Mutating a nanobody against phosphopantetheine adenylyltransferase

The binder, a nanobody, covers a patch of helices and adjoining loops on phosphopantetheine adenylyltransferase from the Terrabacteria group of bacteria. The patch mixes nonpolar side chains with glutamines and glutamates. Every structure and outcome here is a computational prediction, and none comes from an assay.

Target sequence: MRALFPGSFDPVTQGHQDVLRRAALLFDEVVVCVMSNPNKSGRFPVAERLELLRAAATDLSNVTVDSHTGGLLVDYCRDRGIDVVIRGVRGGADLDYELPMARMNHELAGVETFFIAADPSLAHISSTLVTTMNQQGRVPER

Starting nanobody: QVQLVETGGGLVQPGGSLRLSCTASGFTGKIFAYTWYRQAPGKQRELVAVIITSTGSTNYTDSVRGRFTISRDNTKNMVYLQMNSLKPEDTAVYYCNVGFSDSWGQGTQVTVSS

Residues are numbered sequentially along each chain, without an antibody numbering scheme. Each step mutates the reference, meaning the best design so far, and is compared with it.

Do Lys30→Leu and Phe32→Pro, both in CDR1, damage binding? They do; predicted binding suffers badly, and no reliable pose emerges. In the reference, the Lys30 backbone hydrogen-bonds to target Gln17, while Phe32 lies against target Val12, Thr13, Gln17, Ala55 and Ala56. Proline probably cannot cover that surface and may distort the loop.

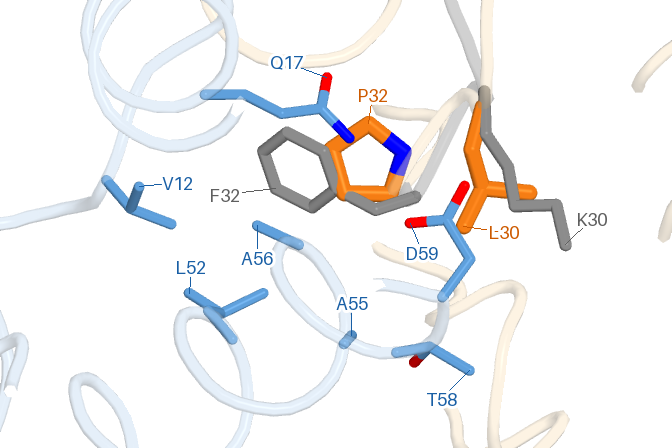
Phe32→Pro and Lys30→Leu overlaid on the reference pose near target Val12, Gln17 and Ala55, with old side chains gray, new ones orange and target residues blue. Here and below, any dashes link polar atoms that lie close in one sampled model; a bond that most other predictions lack is treated as absent in the text.

Might Ser57→Gly in CDR2 and Asp102→Leu in CDR3 make a weaker binder? Yes, a far weaker one is predicted, with its placement uncertain. Ser57 hydrogen-bonds to target Glu51, and Asp102 rests against target His124. Glycine has no hydroxyl to offer, and leucine removes a charge that may suit the histidine.

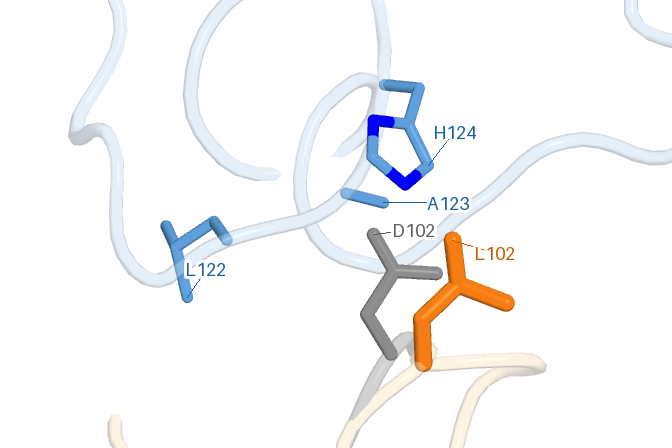
Asp102→Leu overlaid on the reference pose beside target Leu122, Ala123 and His124.

Does Ser57→Met, paired with Asp102→Leu, compromise recognition? Yes, modelled recognition falls sharply, again without a dependable pose. Methionine cannot replace the hydroxyl's bond to target Glu51 either. Since both steps share Leu102, the fault could lie at either position.

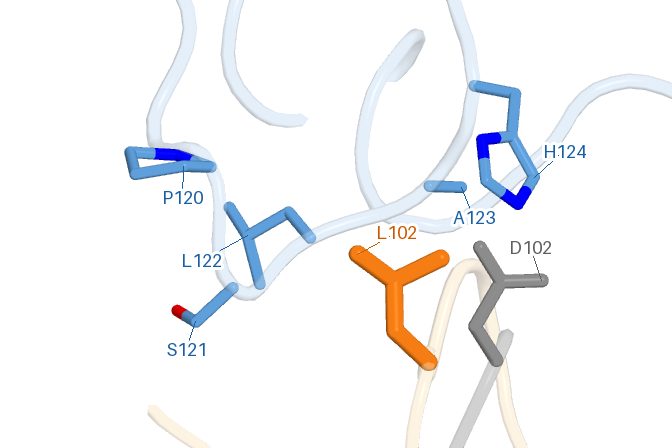
Asp102→Leu overlaid on the reference pose beside the target stretch from Pro120 to His124.

True or false: would Phe32→Ile with Ser57→Asn boost affinity? False; predicted affinity drops steeply, and the binder finds no convincing position. Isoleucine is nonpolar but lacks the broad ring that spans target Val12 and Ala56. Asparagine can donate a hydrogen bond, though perhaps not in the geometry target Glu51 needs.

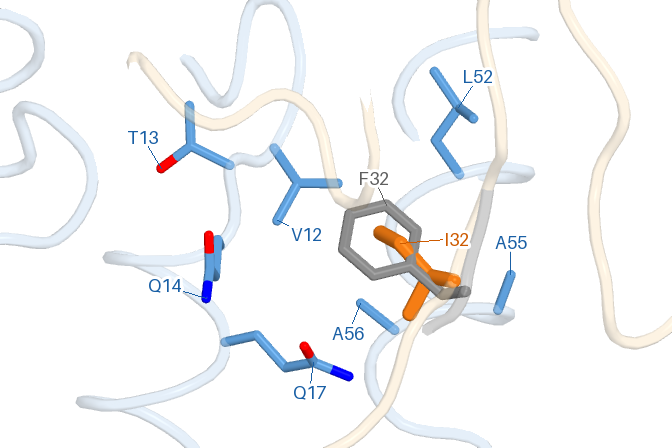
Phe32→Ile overlaid on the reference pose among target Val12, Thr13, Gln17, Ala55 and Ala56.

What is the effect of Val50→Ser and Ile52→Phe, both in CDR2? Negative, and strongly so in the prediction, which leaves the pose unresolved. Ile52 sits against target Glu51 and Leu52, where a ring may be too bulky. Val50 has no steady target contact, but serine could weaken the loop's support.

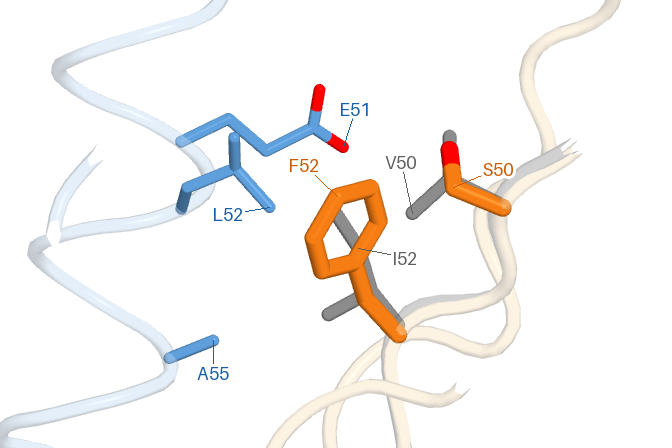
Ile52→Phe and Val50→Ser overlaid on the reference pose near target Glu51, Leu52 and Ala55.

Would dropping Phe27→Asn with Thr28→Asn, in CDR1, mean missing a better binder? No; computed binding declines greatly, with no trustworthy pose. Phe27 leans on target Gln14, while Thr28 makes no lasting contact. Trading the ring for a small amide plausibly leaves that glutamine uncovered.

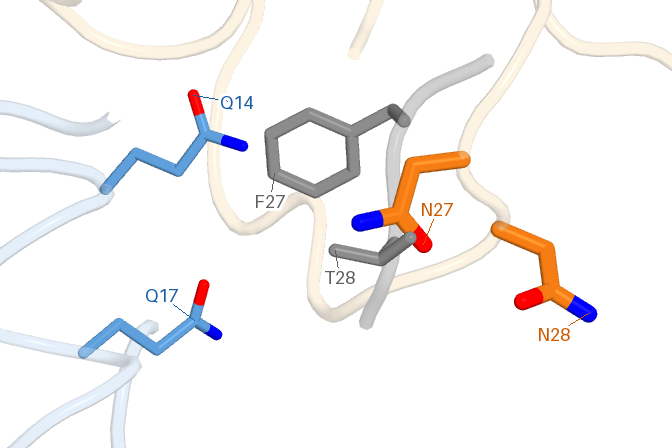
Phe27→Asn and Thr28→Asn overlaid on the reference pose near target Gln14 and Gln17.

Do Asn59→Ser in CDR2 and Gly99→Asp in CDR3 damage binding? They do; predicted binding suffers heavily, and the pose is in doubt. Asn59 hydrogen-bonds to target Glu48, and Gly99 bonds backbone to backbone with target Gln14. Serine may be too short to reach, and aspartate may bring an unpaired charge into the interface.

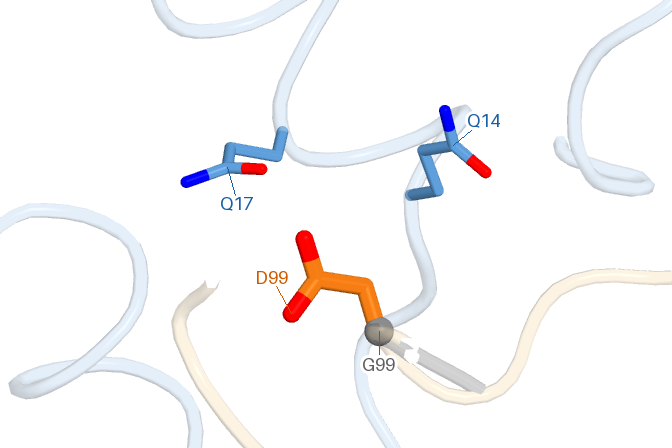
Gly99→Asp overlaid on the reference pose beside target Gln14 and Gln17.

Might Gly29→Phe and Tyr34→Met, both in CDR1, make a weaker binder? Not weaker; the prediction is far stronger, and this pair becomes the reference. Gly29 had no steady contact, whereas Phe29 grazes target Gln14 and Gln17, and binder Phe27 loses its contact with that Gln14. Neither Tyr34 nor Met34 steadily touches the target. These contacts hardly explain so large a gain; either mutation might help by settling the loop.

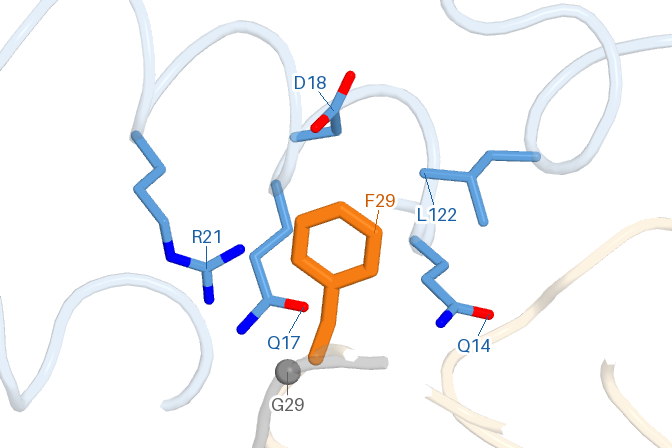
Gly29→Phe near target Gln14, Gln17 and Arg21, with the old binder overlaid on the new pose.

Does Phe29→Tyr with Ser54→Ala compromise recognition? Yes, predicted recognition is plainly worse. Tyr29 brushes target Gln14 and Gln17 just as phenylalanine does. In CDR2, Ala54 loses the light touch that serine has with target Ala55 and Thr58. That loss may matter, although the added hydroxyl on Tyr29 could also carry a cost.

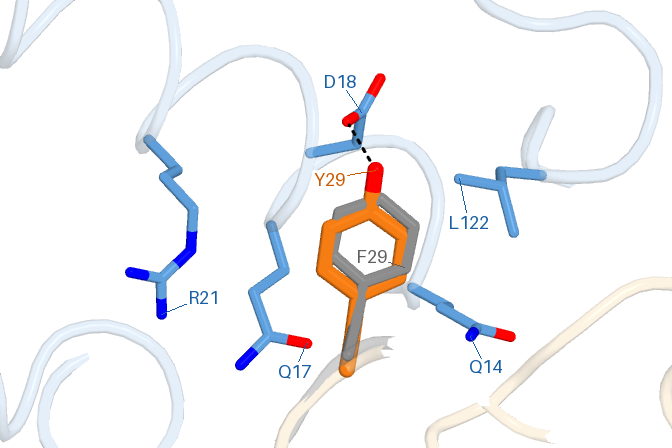
Phe29→Tyr near target Gln14, Gln17, Asp18 and Arg21.

True or false: would Val50→Ile with Ser54→Arg boost affinity? False; modelled affinity goes far down, and no pose is secure. In this reference, Val50 skims target Leu52, and Ser54 skims target Ala55 and Thr58. Both replacements are larger, the charged arginine much more so, and crowding is a possible cause.

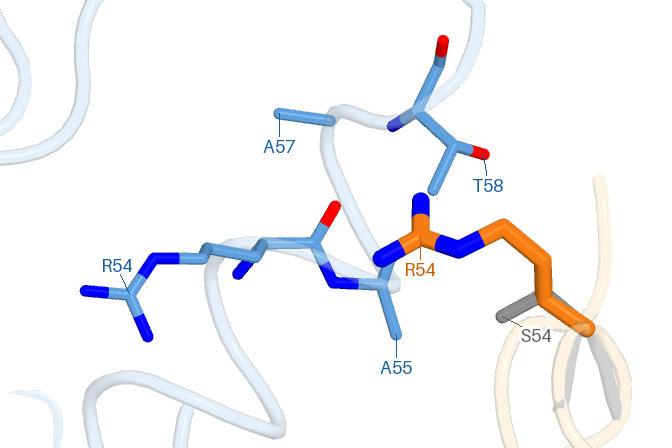
Ser54→Arg overlaid on the reference pose near target Arg54, Ala55 and Thr58.

What is the effect of Lys30→Tyr with Phe100→Gln? Strongly negative in the prediction, with no clear placement. Phe100, in CDR3, nestles against target Pro11, Thr13 and Leu52, a largely nonpolar surface that glutamine probably suits poorly. Lys30 bonds to target Gln17 through its backbone, so the contacts say little about tyrosine there.

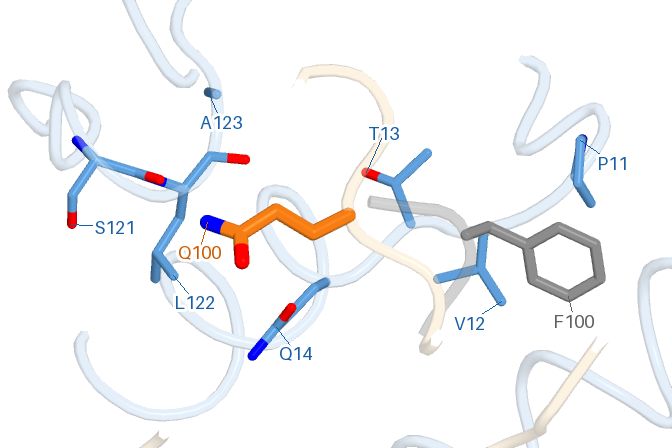
Phe100→Gln overlaid on the reference pose near target Pro11, Val12 and Thr13.

Would dropping Ser54→Thr with Gly99→Asn mean missing a better binder? Yes; it is predicted to bind far better and becomes the reference, retaining Phe29 and Met34. Thr54, with its extra methyl group, sits firmly against target Ala55 and Thr58, which serine only skimmed. Asn99 keeps the backbone bond to target Gln14, also rests against that residue, and adds a hydrogen bond to target Gln17. Unlike aspartate, its amide is neutral and can donate as well as accept. Elsewhere, binder Thr55 gains a hydrogen bond to target Glu51, and binder Phe100 reaches target Phe44. Neither mutation is tested alone, so the credit belongs to the pair.

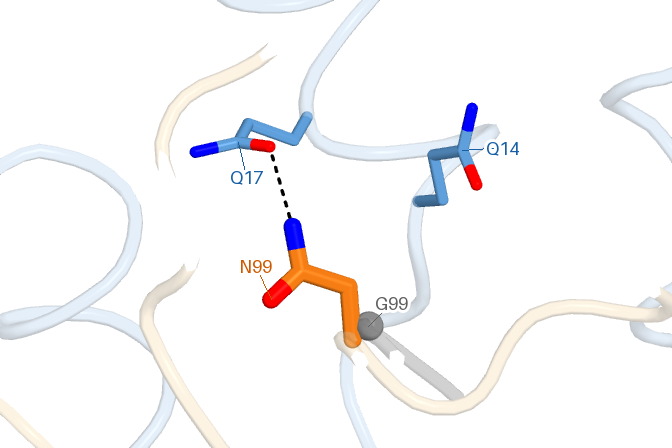
Gly99→Asn beside target Gln14 and Gln17.

Do Phe32→Thr and Thr54→Ser damage binding? They do; computed binding suffers severely, and the pose becomes unreliable. A small polar residue replaces the ring lying across target Val12, Ala55 and Ala56, and the binder's position 54 loses its methyl beside target Thr58. Earlier references hold their pose with Ser54, which suggests, without proving, that losing the ring matters more.

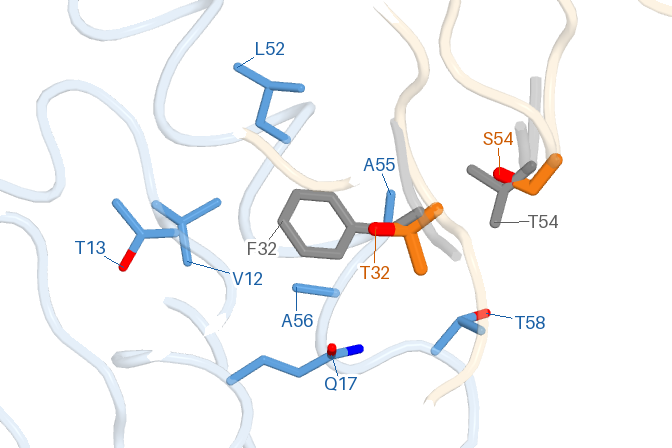
Phe32→Thr and Thr54→Ser overlaid on the reference pose near target Val12, Ala55, Ala56 and Thr58.

Might Phe32→Leu with Thr55→Arg make a weaker binder? Yes, much weaker by prediction, with no firm pose. Leucine stays nonpolar but probably covers less of the surface around target Val12 and Ala56. In CDR2, arginine could in principle pair with target Glu51, yet may be too long to replace threonine's hydrogen bond.

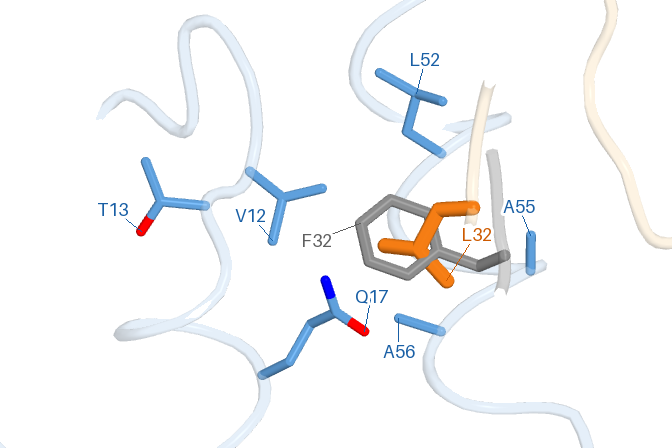
Phe32→Leu among target Val12, Thr13, Gln17, Ala55 and Ala56.

Does Thr55→Tyr with Ser101→Thr compromise recognition? Yes, predicted recognition is badly compromised, and the placement is unsettled. Tyrosine holds its hydroxyl much farther out than threonine, possibly overshooting target Glu51. Ser101, in CDR3, only just meets target Gln14 in this reference, so its contacts reveal little about the added methyl.

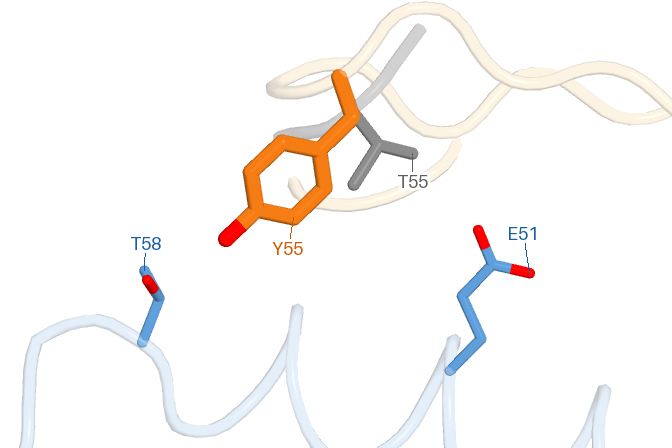
Thr55→Tyr overlaid on the reference pose near target Glu51 and Thr58.

The best design overall carries Gly29→Phe, Tyr34→Met, Ser54→Thr and Gly99→Asn. It is predicted to bind far better than the start, with a confidently modelled interface in which Phe29 now rests fully against target Gln14.

Final nanobody: QVQLVETGGGLVQPGGSLRLSCTASGFTFKIFAMTWYRQAPGKQRELVAVIITTTGSTNYTDSVRGRFTISRDNTKNMVYLQMNSLKPEDTAVYYCNVNFSDSWGQGTQVTVSS

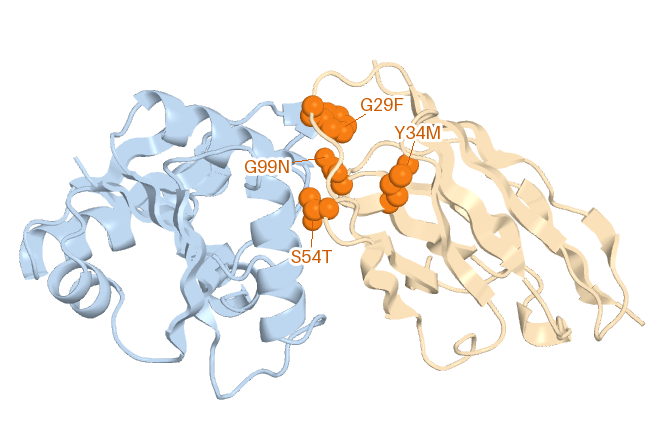
The final complex, with the target pale blue, the binder pale orange and side chains that differ from the start as orange spheres.

What does this target want from a binder? The predictions favor aromatic rings at the center: Phe32 over target Val12, Thr13, Gln17, Ala55 and Ala56, and Phe100 over target Pro11, Thr13, Phe44 and Leu52. Beside them, binder Ile52 covers target Glu51 and Leu52, framework Leu47 meets target Phe44, and compact Thr54 fits target Ala55 and Thr58.

For the polar surface, they favor short, neutral hydrogen-bonding side chains: Thr55 and Ser57 for target Glu51, Asn59 for target Glu48, and Asn99 for target Gln17. Target Gln14 and Gln17 also take backbone bonds from binder Asn99 and Lys30, respectively. Phe29, introduced with Met34, covers target Gln14, and Asp102 stays beside target His124.

The predictions disfavor designs that shrink either central ring, add bulk at binder positions 52 or 55, put arginine at 54 or aspartate at 99, or remove the hydrogen-bond partners of the target's glutamates. Because every step changes a pair of residues, each preference at a single position remains an inference.